Engineer: The target is the acetolactate synthase small subunit: MSITTVTTAETTHTLSVLVENKPGVLARVASLISRRGFNIESLAVGPTEYPHMSRITLVVTTEDHVLEQLTKQLNKLIEVLKIVELERDAVRRELILVKVKVDPDQRGQVLDIIQLFGAKAEDVNSETITIEATAVPEKLDSMLKLLEPYGVRELVKSGLVAVGRGNRSITDRTQRGERFKHVRAV

The starting minibinder is: GDDDALNIFTITVNSIEDGEGYWAIISFNPKTEELRIERNKEPSPLKTEEAIAALAPLAVQSGRRRLAQ

This is the structural model for those sequences.
Amino acid sequence: MSITTVTTAETTHTLSVLVENKPGVLARVASLISRRGFNIESLAVGPTEYPHMSRITLVVTTEDHVLEQLTKQLNKLIEVLKIVELERDAVRRELILVKVKVDPDQRGQVLDIIQLFGAKAEDVNSETITIEATAVPEKLDSMLKLLEPYGVRELVKSGLVAVGRGNRSITDRTQRGERFKHVRAV
Amino acid sequence: GDDDALNIFTITVNSIEDGEGYWAIISFNPKTEELRIERNKEPSPLKTEEAIAALAPLAVQSGRRRLAQ
């Protein structure tokens, strides 16, 4: 006899957090996340099309209830202008640069992996190949697992960036004096 | 090789100051306990350095937590 209850499963969520581009804002966000112990997979901060606003792309693995707590707490920060949870089908991209040690008899195998994943060999010499790839994180993880046996000498990741699909933007109607409530993307 | 590469936790910071782009990448390897901070230009703007100082501890904590799971 078995009873199956699936009410607390953790899933991966991507949050796009629009903040004012002011000193101290990132420290307050970091402190909040750190004190609450959220499981972060990725965090990337960058400018938006408005110079006074920055976007934080935050990837967390957690239960939905815990995600709601995180978003409510972030929204209490005065410099947080808007939070959007992006759907899984959002346009998501991460860039990696990976340097792989390659013996001469293994070079063809590594080049086949590069071609399979639509990556580029950016620098090639007698001992290494440096590879650039831009894709969804899941595809990059698969490529890295195939490259691991050859020897990964160096890896640099940009962190995930993401935007929702369609004609709406997180920056819509975000102006001084206006603030939209948290909205789950469709 | 570097077997621990897949466990690296990364936080990136990008900014524009006076029309110039700046980025920093904070990478923490929880298996080796190495923290690396890479910048495209030096000197970095004060805002970038403040972000690095605030976010580096978070990268360390997050990397350790992910490895422990």

Analyst: All structures and outcomes here are computed predictions, untested by experiment.

Engineer: The first step makes F9I, T12V and Q61E in the binder. On its first strand, F9 rests against target I40 and E41, while T12 pairs backbones with target L43 and V45 and hydrogen-bonds to S158. Helical Q61 bonds to target S34. True or false: predicted binding weakens.

Analyst: False; it is predicted to bind better, and this becomes the working design. I9 keeps the same neighbours, and E61 still bonds to target S34. V12 retains the pairing, loses the S158 bond and adds contact with target A44, while binder T10 now pairs with target L43. Longer strand pairing may explain the gain, but no substitution is isolated.

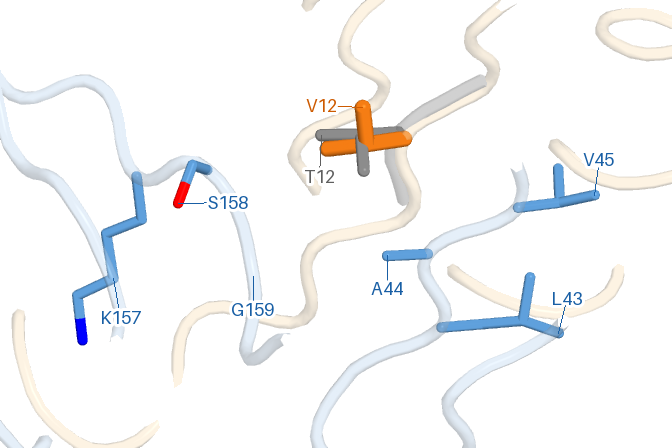
Binder T12V beside target L43, A44, V45 and S158, with the old side chain gray, the new one orange and target residues blue. Only one of the repeated predictions is pictured each time, with dashes for its possible hydrogen bonds; only those that persist from model to model count as bonds in the text.

Engineer: Binder loop residues A5 and L6 meet target K157 and D141; strand residues I9 and I16 meet target I40, E41 and P47. Do A5D, L6D, I9L and I16A make the binder stickier?

Analyst: No, far less sticky in the prediction, so they are dropped. The binder has no reliable placement. Two new carboxylates, one near acidic target D141, may be unfavourable.

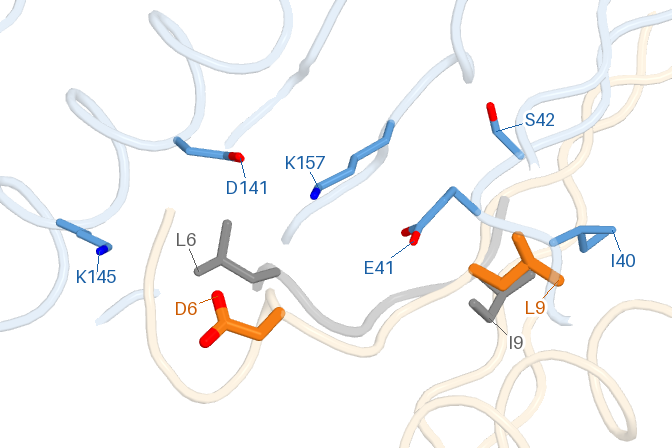
Binder L6D and I9L, laid onto the earlier pose, near target I40, E41 and D141.

Engineer: Binder I11 lies against target I40 and L43, V12 pairs with the target strand, and helical L55 grazes target L26, A30 and L43. Tell me whether I11L, V12I and L55I improve affinity.

Analyst: No, predicted affinity drops sharply, and the working design stays. No dependable complex emerges. All three remain hydrophobic, so side-chain shape may matter at one or more of these sites.

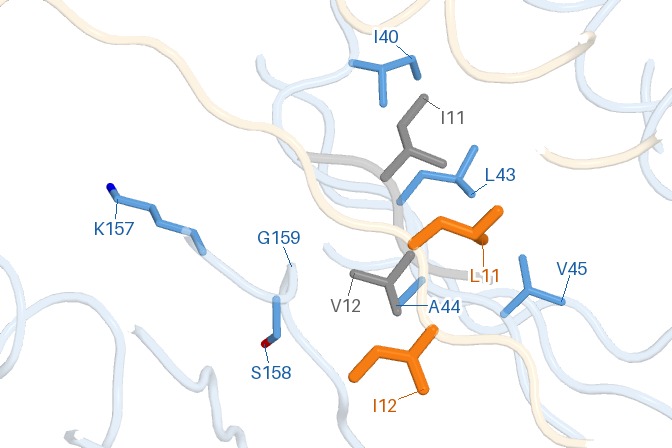
Binder V12I and I11L near target I40, L43, A44 and V45.

Engineer: Binder loop residues D3 and P45 have no lasting target contact, and helical A51 brushes target L26. True or false: with D3S, P45A and A51D, the binder no longer binds as well.

Analyst: False; modelled binding is about the same, and the set is not kept. D51 hydrogen-bonds to the backbone of target G24, L26 and A27, while S3 and A45 skim target E148 and P23. Binder T10 and V13 lose some contacts, possibly offsetting the new bonds.

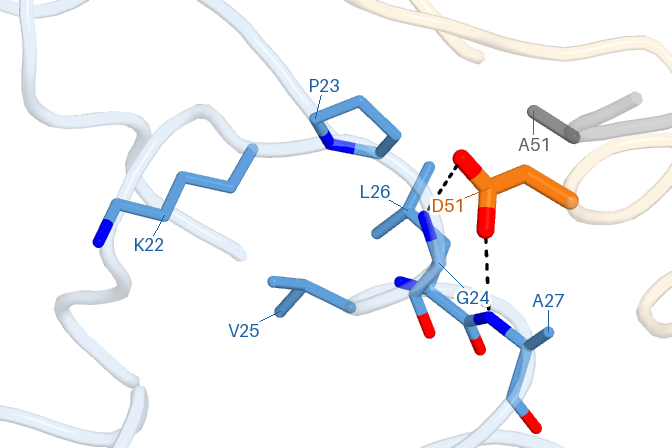
Binder A51D beside target G24, L26 and A27.

Engineer: Does D3S alone, at that unengaged loop position, make the binder stickier?

Analyst: No, it is predicted to be about equally sticky, and is not adopted. Serine only grazes target E148, apparently adding little.

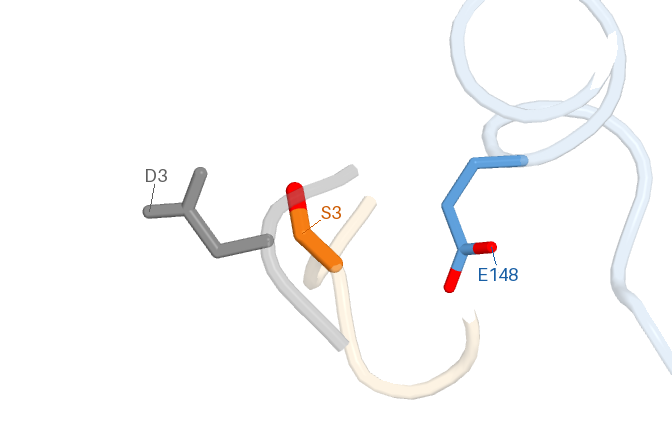
Binder D3S near target E148.

Engineer: Now D3S and A51D join I9F and E20K. Binder I9 touches target I40 and E41, A51 brushes target L26, and neither D3 nor second-strand E20 has a steady partner. Does affinity improve?

Analyst: Yes, predicted affinity improves greatly, and all four enter the working design. The binder shifts, with F9 against target I40 and E41, S3 skimming target E148 and K20 unengaged. D51 bonds to the backbone of target G24 and A27, at the start of a helix, where exposed amides suit a carboxylate. That plausibly helps, but A51D also appeared in a neutral step, so the credit belongs to the combination.

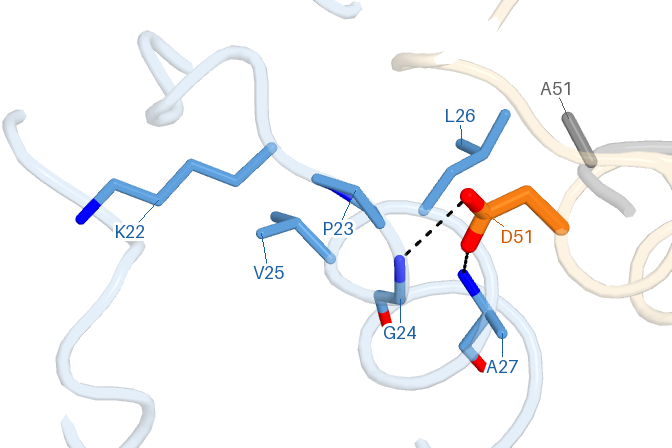
Binder A51D near target P23, G24, L26 and A27.

Engineer: Binder A5 touches target V152, and I11 target L43. Loop residue K47 bonds to target N21 and S54, and helical R65 to the backbone of target G37 and F38. True or false: A5K, I11L, K47E and R65Q weaken binding.

Analyst: True, it is predicted to bind less well, so they are discarded. K5 and L11 keep their neighbours, but E47 and Q65 lose those hydrogen bonds. Long, positive donors probably suit these polar patches better.

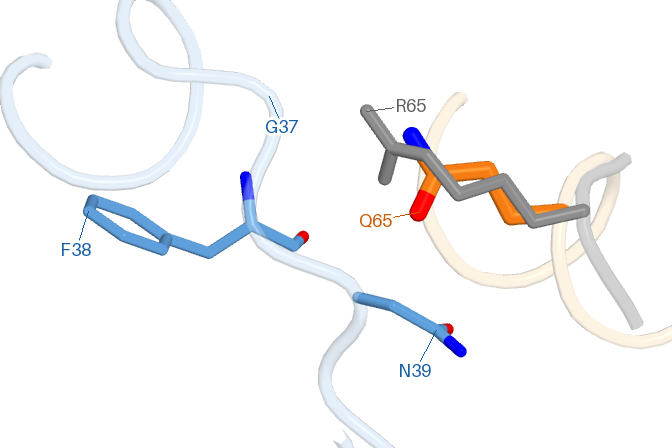
Binder R65Q beside target G37, F38 and N39.

Engineer: Binder S3 skims target E148; in the helix, L55 leans on target L26 and S62 grazes target I40. Do S3R, L55R and S62F make it stickier?

Analyst: No, the prediction is far less sticky, and nothing carries forward. With no trustworthy placement, I can only infer that arginine is poorly suited beside hydrophobic target L26, or that phenylalanine crowds the helix face.

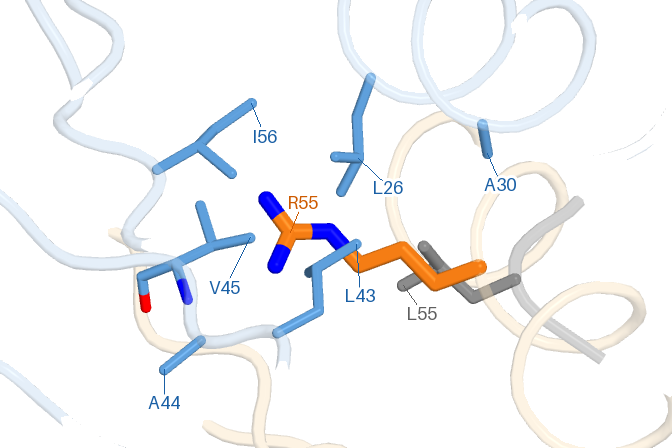
Binder L55R, laid onto the earlier pose, near target L26, A30 and L43.

Engineer: Binder I11 touches target L43, V12 and N14 pair with target V45, and loop residue L46 meets target N21 and P23. Tell me whether I11L, V12W, N14L and L46N improve affinity.

Analyst: No, computed affinity is roughly steady, so the working design stands. L11 still meets target L43, W12 spreads over target V156, K157 and S158, and N46 contacts target N21 and K22. The pairing with target V45 survives, which may explain the tolerance, since those bonds use backbone atoms.

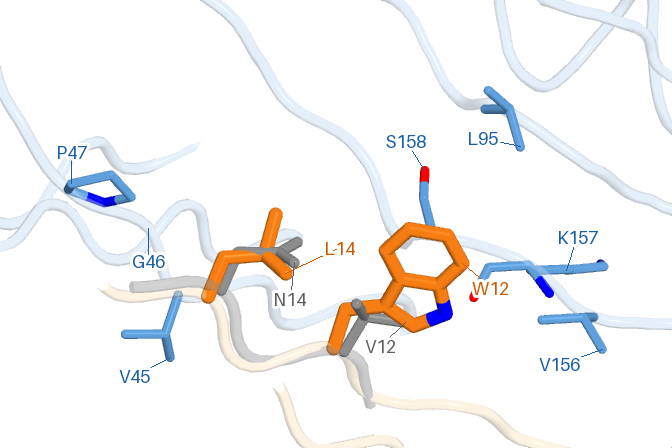
Binder V12W and N14L near target V45, P47, V156 and K157.

Engineer: Binder P45 makes only glancing contact with target P23. True or false: with P45A alone, it binds less well.

Analyst: True, predicted binding is much worse, and proline stays. No convincing complex forms, which that faint contact does not explain. Proline may brace the loop carrying binder L46 and K47. Yet P45A was tolerated alongside D3S and A51D in an earlier design, so any such role depends on context.

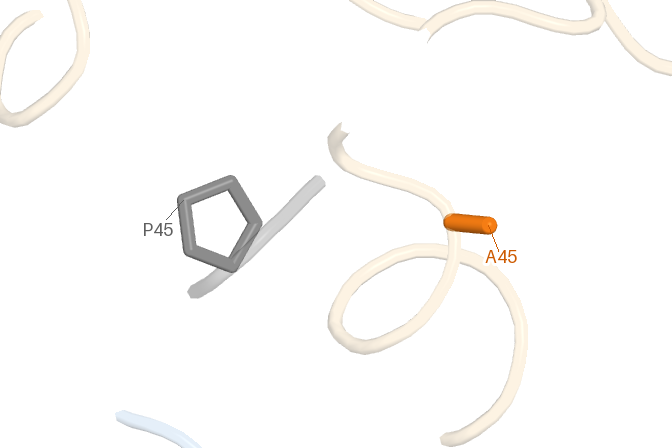
Binder P45A, laid onto the earlier pose, with no target residue close enough to draw.

Engineer: Binder D2 brushes target G151 and V152, strand residue S15 skims target N21 and P47, and loop residue T48 rests on target P23. Third-strand R36 has no steady partner. Do D2K, S15R, R36E and T48S make it stickier?

Analyst: No, it is modelled as far less sticky, and the set is rejected. R15 bonds to target N21 and K22, but binder K47 loses its bonds, I16 leaves target P47 and S48 disengages. K2 merely grazes target E148, and E36 stays unengaged. Arginine may displace useful loop contacts, though the charge reversals could also matter.

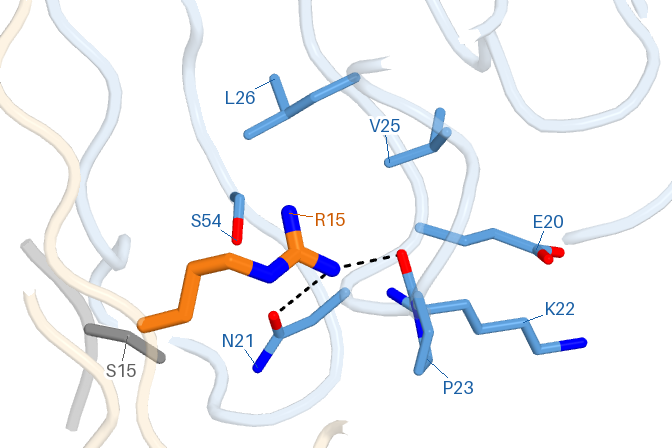
Binder S15R near target N21, K22 and S54.

Engineer: Binder N14 pairs its backbone with target V45. Does N14F improve affinity?

Analyst: No, predicted affinity falls steeply, so asparagine remains. The binder cannot be placed reliably. Leucine was tolerated here among other substitutions, so the likelier problem is a bulky, rigid ring beside the paired strands, rather than lost polarity.

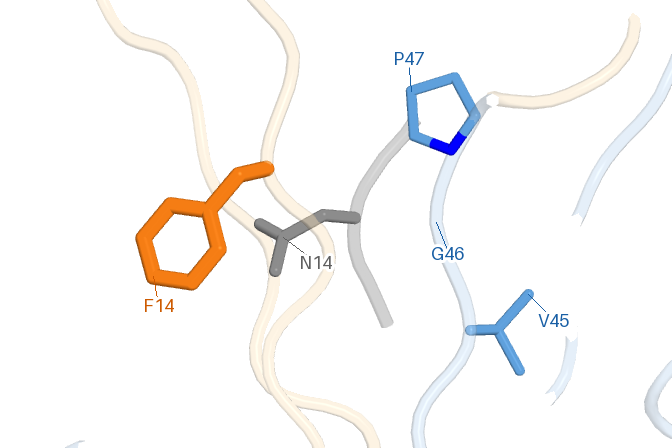
Binder N14F beside target V45, G46 and P47.

Engineer: Binder I8, in the loop just before the first strand, has no persistent target contact. True or false: I8T weakens binding.

Analyst: False; it is predicted to bind better, and I8T joins the working design. T8 only brushes target L155, but binder S3 gains hydrogen bonds to the backbone of target E148 and V152. The benefit seems indirect: a smaller, more polar residue may let the N-terminal loop settle against the target.

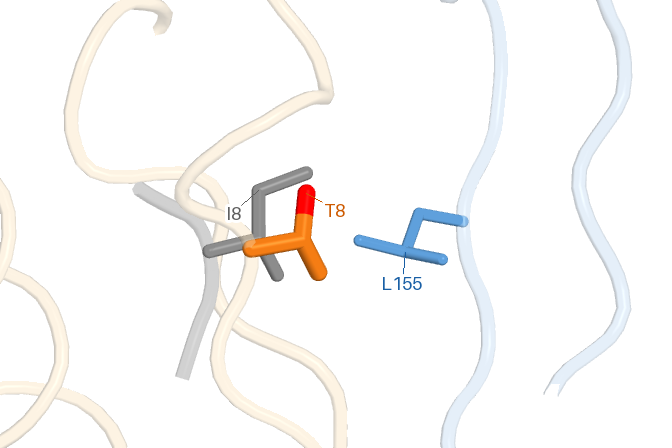
Binder I8T near target L155.

Engineer: Binder A5 pairs with target V152 and touches R153 and E154. Strand residue V13 sits against target L26 and V45, and helical R66 lies near the like charge of target K157. Do A5Y, V13Y and R66Y make it stickier?

Analyst: No, far less sticky by prediction, so none is kept. There is no credible bound arrangement. Tyrosine may be too large for binder position 5 or 13, outweighing any relief of charge repulsion.

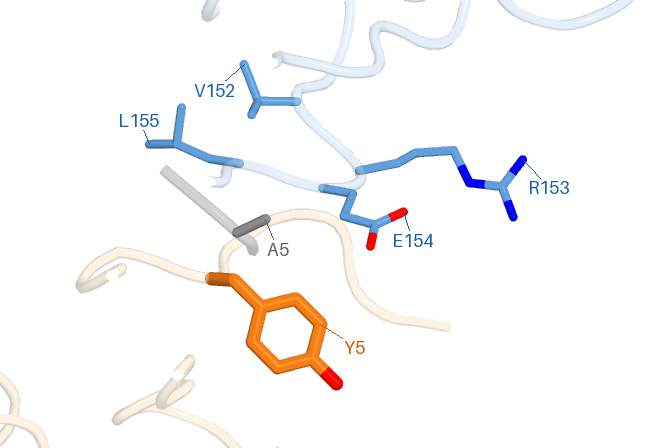
Binder A5Y, laid onto the earlier pose, near target V152, R153 and E154.

Engineer: Binder S3 bonds to target E148 and V152, V13 contacts target L26 and V45, and second-strand I25 grazes target V156. Tell me whether S3A, V13N and I25S improve affinity.

Analyst: No, expected affinity drops a long way, and the working design holds. The binder shifts: A3 lacks serine's bonds, N13 only skims target V45, S25 disengages, and binder A5 loses its pairing. Removing a bonding hydroxyl and putting an amide on a hydrophobic patch are both plausible causes.

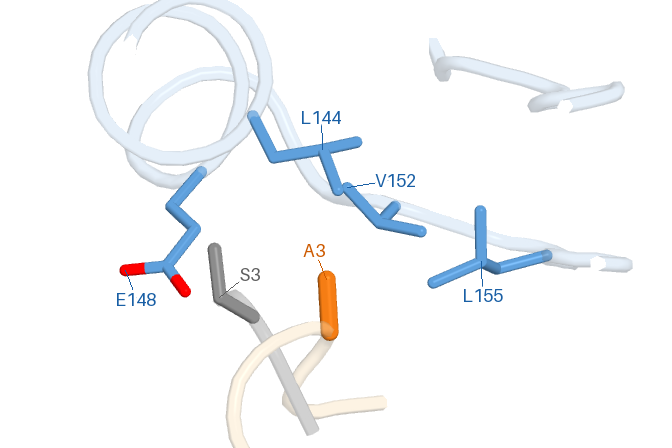
Binder S3A, with the old binder laid onto the new pose, near target E148 and V152.

Engineer: Binder F9 lies against target I40 and E41. True or false: with F9K, it no longer binds as well.

Analyst: True, predicted binding is weaker, and phenylalanine stays. K9 bonds to the backbone of both residues and forms a salt bridge with target E41, but binder S3 loses its hydrogen bonds. The new polar contacts apparently fail to repay that loss and the missing hydrophobic packing.

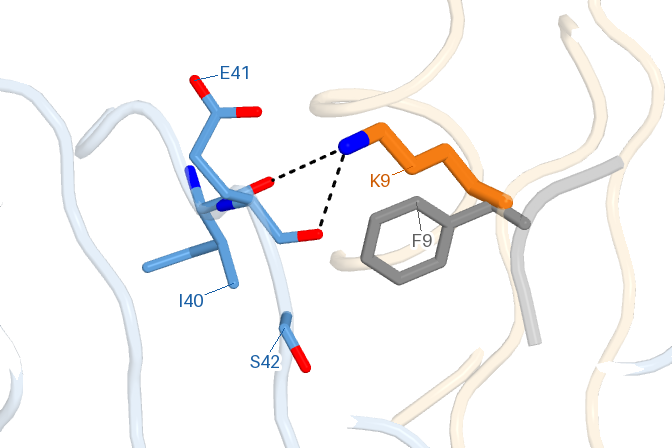
Binder F9K beside target I40, E41 and S42.

Engineer: Which design comes out best overall?

Analyst: The one completed by I8T, predicted to bind far better than the start. It carries D3S, I8T, T12V, E20K, A51D and Q61E: GDSDALNTFTIVVNSIEDGKGYWAIISFNPKTEELRIERNKEPSPLKTEEDIAALAPLAVESGRRRLAQ

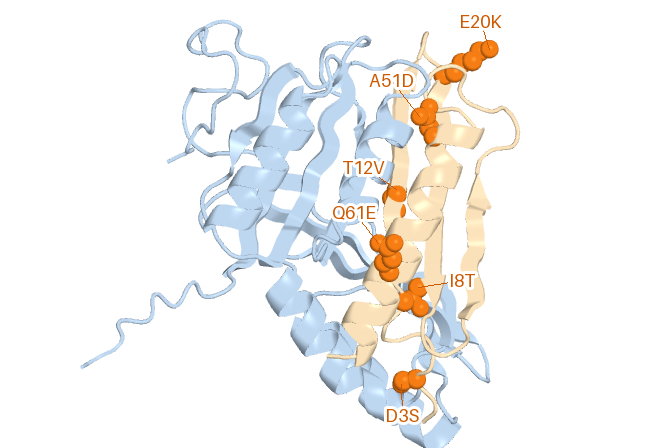
The whole final complex, with the target pale blue, the binder pale orange and side chains that differ from the start as orange spheres.

Engineer: What does this target want from a binder?

Analyst: The predictions favor a strand whose positions 12 and 14 pair with target V45, with hydrophobic side chains at 9, 11, 13 and 16 covering target I40, L43, L26 and P47. On the binder's helix, they favor aspartate at 51 facing the backbone around target G24, leucines at 55 and 58 against target L26 and I33, and hydrogen-bonding E61 and R65 beside target S34 and F38. In the binder's loops, they favor small residues at 3 and 5 near target V152, threonine at 8, proline at 45, and lysine at 47 reaching target N21 and S54.

The clearest things to avoid are the binder substitutions F9K, N14F and P45A, each of which lowers predicted binding alone. Grouped substitutions argue less certainly against acids at 5, 6 and 47, bulky or polar residues at 13, and replacing leucine at 55.